# Shaping a minibinder against YbeY

YbeY is a bacterial endoribonuclease involved in ribosomal RNA maturation. The site considered here is a face of β-strands bordered by loops and helices, which an 87-residue minibinder meets with its helices 1 and 3.

Target sequence: MEIFLNNFKEEGDAFSEINVINILKDVIQVSSLANTIAGNFQIGISIVSSEEIQKLNLEYRGKDQPTNVLSFGTNSHLKDNDSLLLGDIVLCKEIIEKEAKEYLKTYENRLKHMIIHGFLHLIGFNHEENHERISMEEIEIQVMNNLSAGDPY

Starting binder: QSEESRRSKKEAYKQGRGLIFKFWKLMSDDDDDDDESEEEREEKAEVLKELIEEVEEMLEEKGGRSRYLNTLLQVFEEAYEELKKKQ

Co-folded model of the target and the binder:
């Protein structure tokens, strides 16, 4: 597993490459995808400003508004498992800080939740239907519990 | 891996990641009716060929030695071949 963290310098040791890798490994185990997604994948994760993510959201998703997380998956995990580039997760620091306050969570724990949420989107989960949303949320809750990072909902 | 090797990998990632966004948009056809015309498929294939050429140029600058860029190229080439199969 290779992980490319961009703009994580100020996020501290909780978001070192090894600690983020361990979060993603736990998501894979809890989601029962260990046989589909081998540990031989590459992923990028970036923290950006509200202005930057708004530009990405407009240019690539047609929505002129900031958002907390965007996922740009390649679907390469649905093919050969020898060498995988899963895609990129883009996180908005300002919105995650605001949401942490609003939901009475630490910024650290809210950021962990958004990384988990964004990763689930990369590997094919969604929340367009109610049953899909419930399934995705159950994984998020279990992973956050494993991390002792609180109930995300 | 040395610090230089890590720095070289990060440079390759930064160079190529914008192409992931373009690839995602290109392949994320949100039409509900899978009614993709041959003309639309050919247009996607041409844009994808341009992305392939961009990655190939980046690889030449790196002497062909980037796992990230080679994997990115493979993703684009597989998508291109799939589009051409429908011809």
């Amino acid at each position: 597993m290779e992980i490319f963290l961009n703009n994580f310098k100020e996020e501290g040791d909780a978001f070192s490459e090894i600690n983020v890798i361990n979060i993603l490994k736990d998501v894979i185990q809890v989601s029962s995808l260990a046989n589909t997604i081998a540990g031989n994948f590459q992923i990028g994760i970036s923290i950006v400003s509200s202005e930057e993510i708004q530009k990405l959201n407009l240019e690539y998703r047609g929505k002129d508004q900031p958002t907390n997380v965007l996922s740009f998956g390649t679907n390469s995990h649905l093919k050969d498992n020898d060498s995988l580039l899963l895609g990129d997760i883009v996180l908005c620091k300002e919105i995650i800080e605001k949401e942490a306050k609003e939901y009475l969570k630490t910024y650290e724990n809210r950021l962990k939740h958004m990384i988990i949420h964004g990763f689930l989107h990369l590997i094919g989960f969604n929340h367009e239907e109610n049953h899909e949303r419930i399934s995705m949320e159950e994984i998020e809750i279990q992973v956050m519990n494993n991390l002792s990072a609180g109930d995300p909902y | 891996q040395s610090e230089e090797s890590r720095r070289s990998k990060k440079e390759a990632y930064k160079q190529g990641r914008g192409l992931i966004f373009k690839f995602w948009k290109l392949m994320s056809d949100d039409d509900d009716d899978d009614d993709e015309s041959e003309e639309e498929r050919e247009e996607k294939a041409e844009v994808l060929k341009e992305l392939i050429e961009e990655v190939e140029e980046m690889l030449e600058e790196k002497g062909g030695r980037s796992r990230y860029l080679n994997t990115l190229l493979q993703v684009f080439e597989e998508a291109y071949e799939e589009l051409k199969k429908k011809q």

All structures and outcomes here are computed, and none is measured in an assay. Each step changes two binder residues in the running best, initially the starting binder.

## Step 1: R17T and L72A

Carrying R17T and L72A, the binder is predicted to interact far more weakly than the running best. R17, on helix 1, hydrogen-bonds to target S46 and forms a salt bridge with target D88; L72, on helix 3, rests against target L85. Both replacements are shorter and may fall out of reach, but the variant has no reliable pose to check.

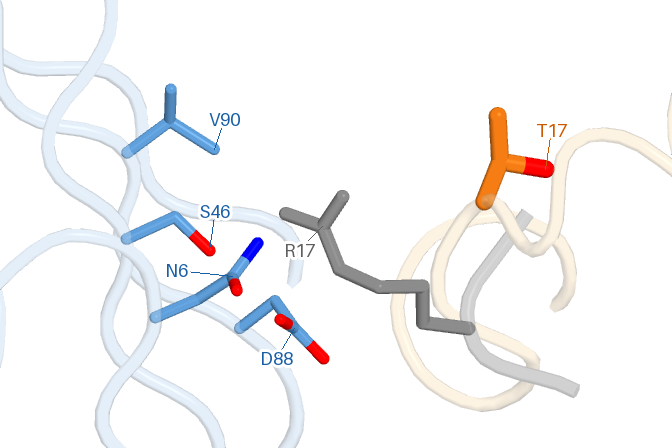
R17T, overlaid on the earlier pose near target S46 and D88, with the old side chain gray, the new one orange and target residues blue. These views use one predicted model apiece and draw its polar contacts as dashes; a bond that most other predictions lack is treated as absent in the text.

## Step 2: R67Q and T71Q

For R67Q with T71Q, the predicted outcome is essentially unchanged affinity. On helix 3, Q67 still touches target Q42 but gives up arginine's salt bridge to target E2 and hydrogen bonds to target N40. Q71 preserves threonine's hydrogen bond to target Q42. The lost bonds may be worth little, or be offset. Neither change is kept.

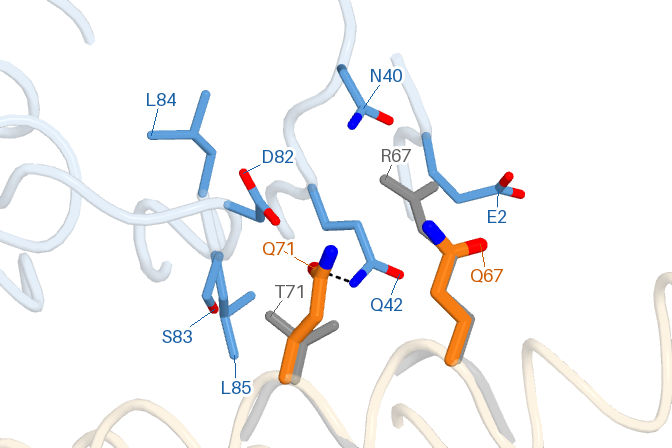
R67Q and T71Q near target E2, N40 and Q42.

## Step 3: F23Y and W24Y

F23Y with W24Y, both on helix 1, is likely an improvement. W24 lies against target Y60, R61, F72 and G73. Y24 leaves R61 but reaches target G87 and D88, hydrogen-bonding to the D88 side chain and the backbones of F72 and D88. Y23 keeps phenylalanine's contact with target T74 and adds a bond to the target N75 backbone.

Tyrosine combines a ring with a hydroxyl that can donate and accept hydrogen bonds, which plausibly suits this partly polar surface. Either change could be responsible, and both enter the running best.

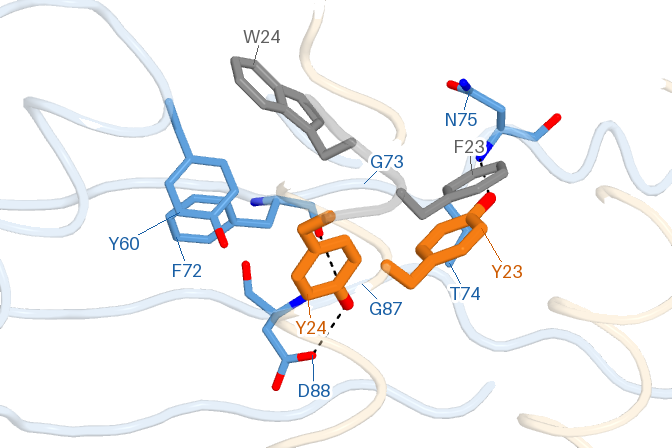
F23Y and W24Y beside target F72, T74, N75 and D88.

## Step 4: K9E and Y13P

With K9E and Y13P, the modelled interaction is far weaker, and no dependable pose emerges. Glutamate puts a like charge where K9 pairs with target E2. Proline removes a tyrosine that covers target F4 and G44 and bonds to target D88, and it may distort helix 1. Either could explain the loss.

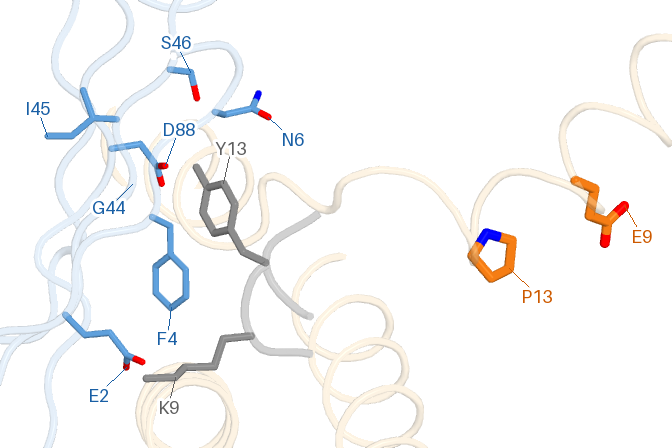
K9E and Y13P, overlaid on the earlier pose near target E2, F4 and D88.

## Step 5: R17K and Y24A

R17K with Y24A brings a large predicted loss of affinity. K17 retains the hydrogen bond to target S46, whereas A24 loses all of tyrosine's hydrogen bonds and touches only target F72. The contacts point toward the missing tyrosine, although lysine may contribute.

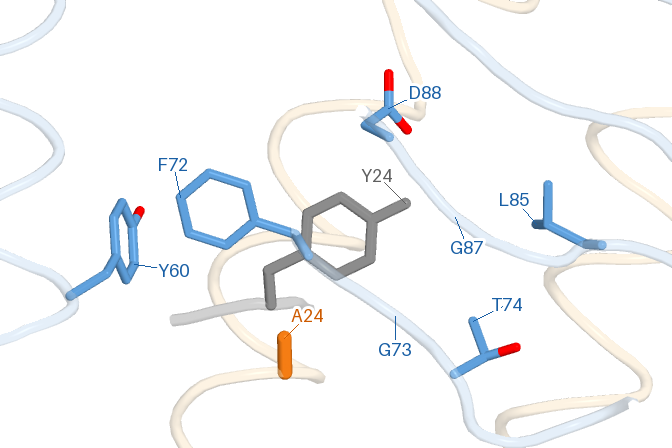
Y24A beside target F72, G87 and D88.

## Step 6: Y24H and K25R

Y24H with K25R is likely a setback. H24 touches target F72 and bonds to the target G73 backbone, but the shorter ring misses target D88. R25 stays against target Y60, exchanging lysine's salt bridge with target E59 for a bond to that residue's backbone. Both exchanges may carry a cost.

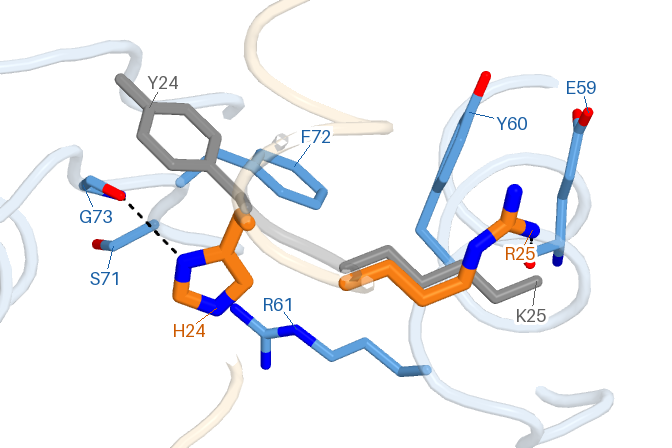
Y24H and K25R near target E59, Y60 and F72, with the old binder overlaid on the new pose.

## Step 7: K10M and V75I

Carrying K10M and V75I, the binder is predicted to interact more strongly than the running best. On helix 1, K10 only grazes target E17, while M10 lies against target F4 and N6. On helix 3, position 75 trades contact with target T74 for target L85. Better nonpolar coverage is a reasonable explanation, though the credit cannot be divided. Binder Y23 loses its contacts with target T74 and N75. Both changes are carried forward.

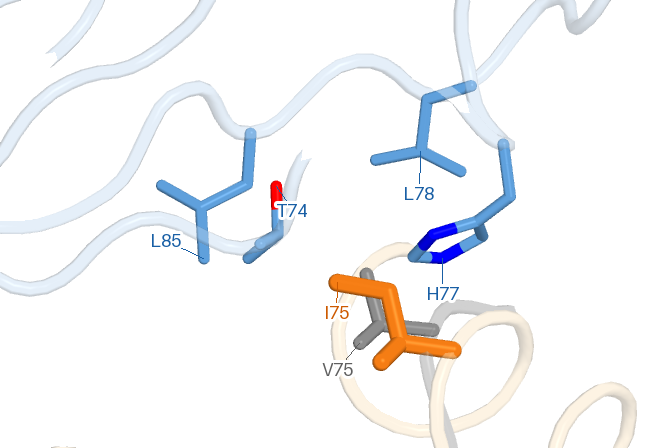
V75I near target T74 and L85.

## Step 8: M10F and K14H

The predicted outcome of M10F with K14H is a loss of affinity. F10 meets target L5 in place of methionine's partners, F4 and N6, and binder Y13 also loses target N6. Position 14, on the same helix, only brushes N6 as either residue. A rigid ring may fit here less well than flexible methionine.

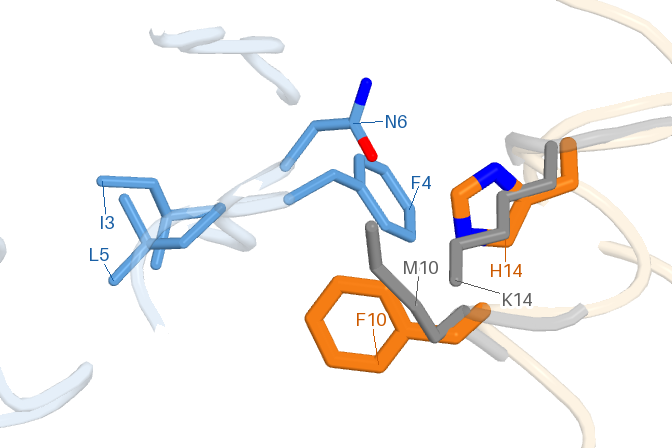
M10F and K14H near target F4, L5 and N6.

## Step 9: Y24F and R67Y

Y24F with R67Y is likely a setback. F24 preserves most ring contacts but, lacking the hydroxyl, makes no hydrogen bonds. Y67 touches target Q42 without arginine's bonds to target E2 and N40. Step 2 tolerates losing those bonds, so the hydroxyl is the likelier cause.

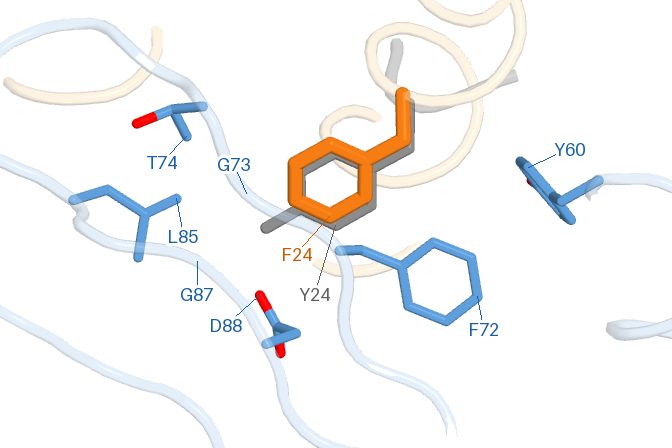
Y24F beside target F72, G73 and D88.

## Step 10: Y24K and Q74N

With Y24K and Q74N, the computed interaction is far weaker than that of the running best. Lysine might seem a partner for target D88, yet K24 only skims target G73 and loses tyrosine's whole network. Position 74, on helix 3, has no lasting target contact before or after, which directs suspicion to position 24.

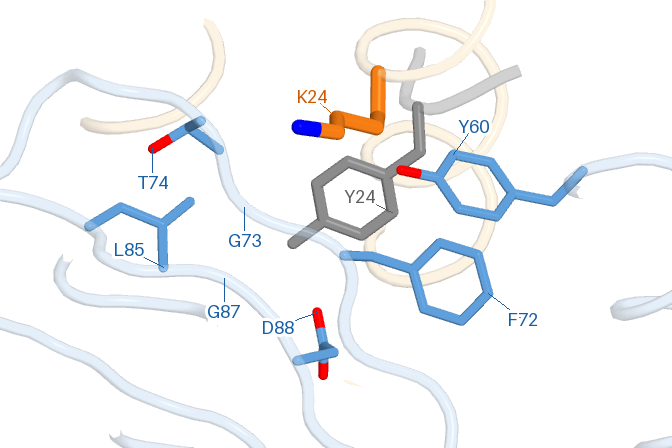
Y24K near target G73 and D88.

## Step 11: Y13H and Y24F

For Y13H with Y24F, the prediction is a large loss of affinity. H13 preserves contact with target F4 and G44 and the bond to target D88, and adds a bond to target N6. F24 again loses its hydrogen bonds and now touches only target R61 and F72. The drop exceeds that in step 9, so histidine may add to the cost.

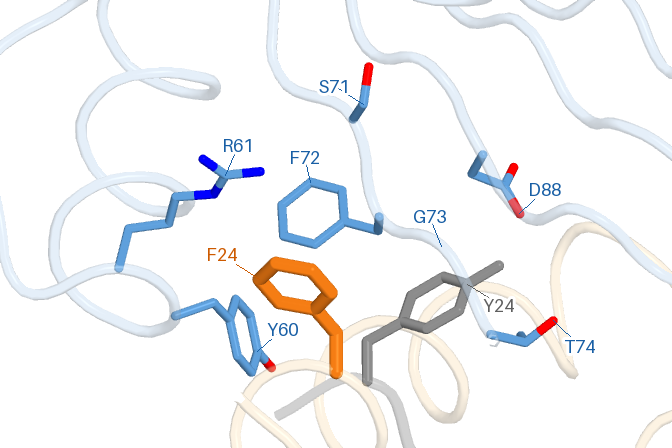
Y24F near target R61, F72 and D88.

## Step 12: R17K and Y23H

R17K with Y23H is likely a major setback. In the running best, R17 bonds to target S46 and pairs with target E52, while Y23 has no persistent target contact. These seemingly modest changes leave no trustworthy pose, and the contacts cannot say why.

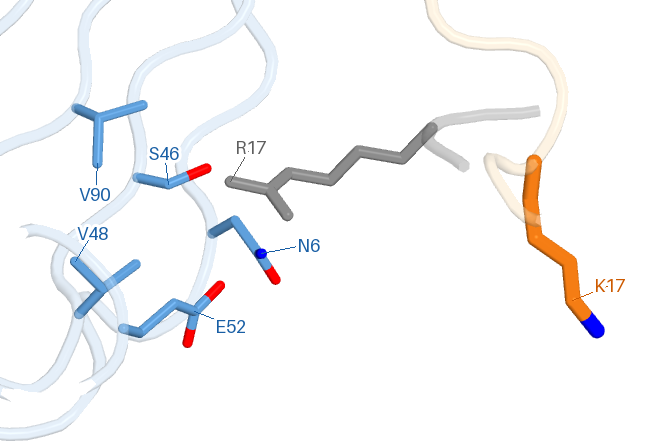
R17K, overlaid on the earlier pose near target S46 and E52.

## Step 13: T71N and E78D

Carrying T71N and E78D, the binder forms a predicted interaction that roughly matches the running best. N71 keeps the hydrogen bond to target Q42 and shifts its contact from target L84 to S83. Shortening E78, also on helix 3, removes only a glancing contact with target L78. Little of importance appears to move, and neither change is kept.

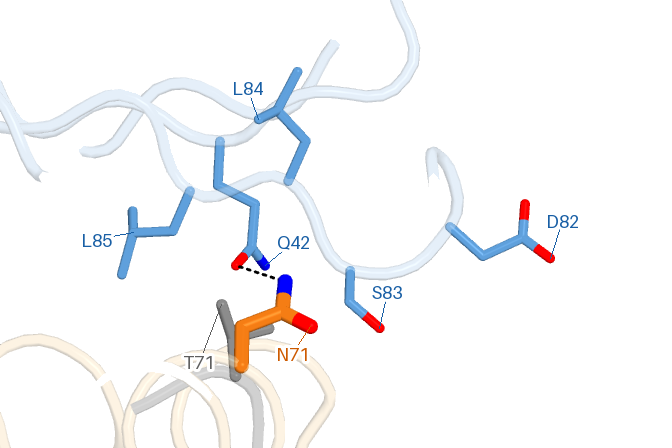
T71N near target Q42, S83 and L84.

## Step 14: R17M and S28E

R17M with S28E yields no appreciable change in predicted affinity. M17 loses the bonds to target S46 and E52. Farther along helix 1, E28 only brushes target E59 and Y60, where serine sits against Y60. Arginine's bonds therefore seem dispensable in this pairing, and their loss is an unconvincing explanation for steps 1 and 12. The running best stands.

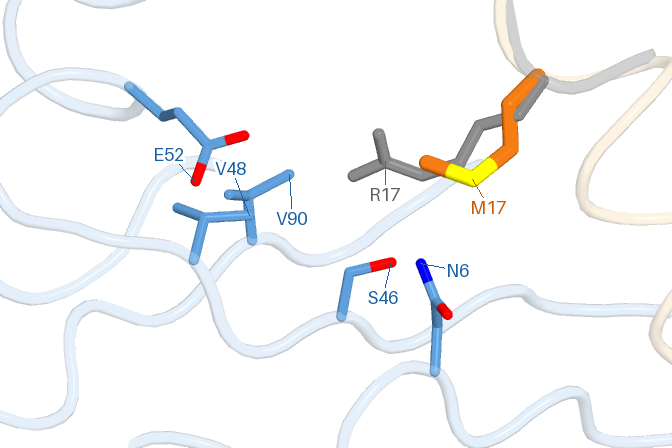
R17M near target N6, S46 and E52.

## Step 15: Y24N and R67Y

Y24N with R67Y is likely a setback. N24 touches target F72 and bonds to target R61 and the G73 backbone, but does not reach target D88. Y67 again keeps only target Q42. A small polar side chain appears not to replace tyrosine's reach, although Y67 may share the blame.

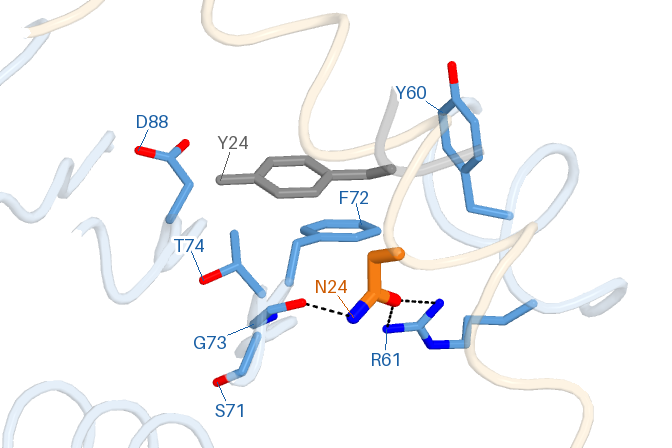
Y24N near target R61, F72 and G73.

## Step 16: L72F and Q74E

With L72F and Q74E, the binder is expected to interact far more weakly. F72 leans on target L85, which leucine now only grazes, and E74 comes marginally into contact with target D82 and L84. The contacts do not explain so large a loss; repulsion from target D82 or crowding among the binder's helices is possible.

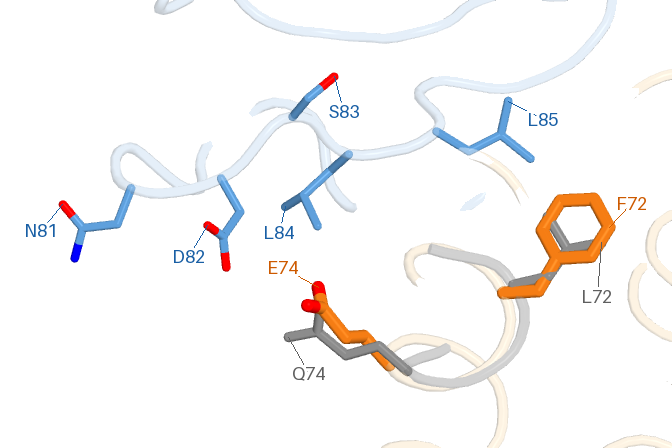
L72F and Q74E near target D82, L84 and L85.

## Step 17: K9S and E78Q

The predicted outcome of K9S with E78Q is essentially unchanged affinity. S9 forfeits the salt bridge to target E2, and Q78 loses a faint contact with target L78. The bridge thus seems to matter little, so step 4 more plausibly reflects proline or charge reversal. Neither change is kept.

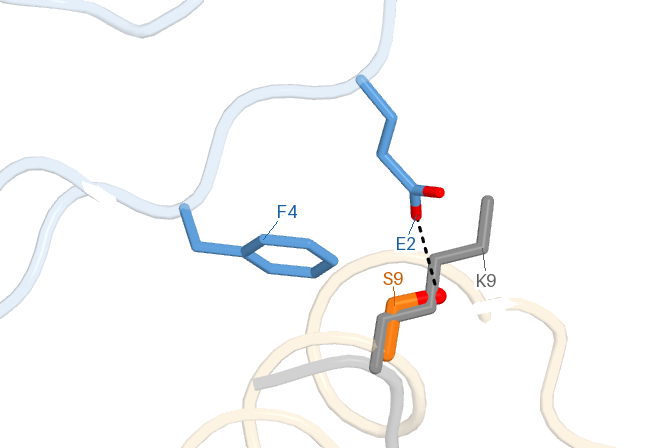
K9S near target E2 and F4.

## The resulting design

The overall best comes from step 7 and carries K10M, F23Y, W24Y and V75I. Its modelled interface is confident, and it is predicted to bind far better than the starting binder.

Final binder: QSEESRRSKMEAYKQGRGLIFKYYKLMSDDDDDDDESEEEREEKAEVLKELIEEVEEMLEEKGGRSRYLNTLLQIFEEAYEELKKKQ

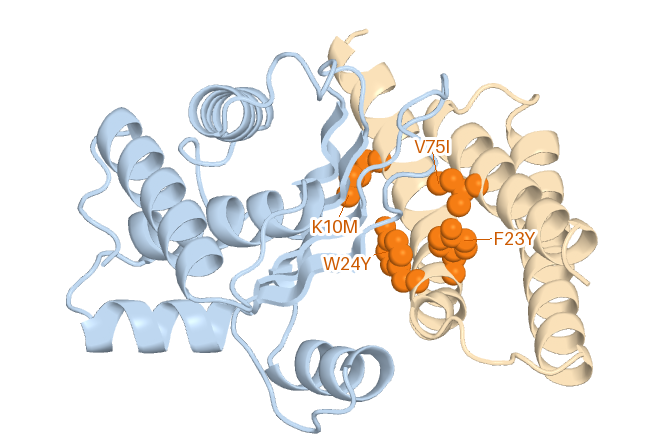
The final complex, with the target pale blue, the binder pale orange and side chains that differ from the start as orange spheres.

## What this target wants

The predictions most consistently favor tyrosine at binder position 24, with its ring against target F72 through T74 and hydrogen bonds to target D88 and the F72 backbone. Every variant replacing it fares worse, though each includes a second change.

They also favor nonpolar coverage of the strand face: M10 and Y13 over target F4, with Y13 bonding to target D88, and I75 against target L85. Binder I20 and Y68 also meet L85, and F21 covers target L56, F72 and V90, but these three are never varied.

Position 71 accepts threonine, asparagine or glutamine, each bonding to target Q42. The salt bridges from binder K9, R17 and R67 can each be lost in some pairing with little predicted effect.

The predictions argue against proline at 13 and a bulky ring at 10. They also counsel caution with lysine or threonine at 17 and with changes at 72 or 74, all of which appear only in pairs with large predicted losses.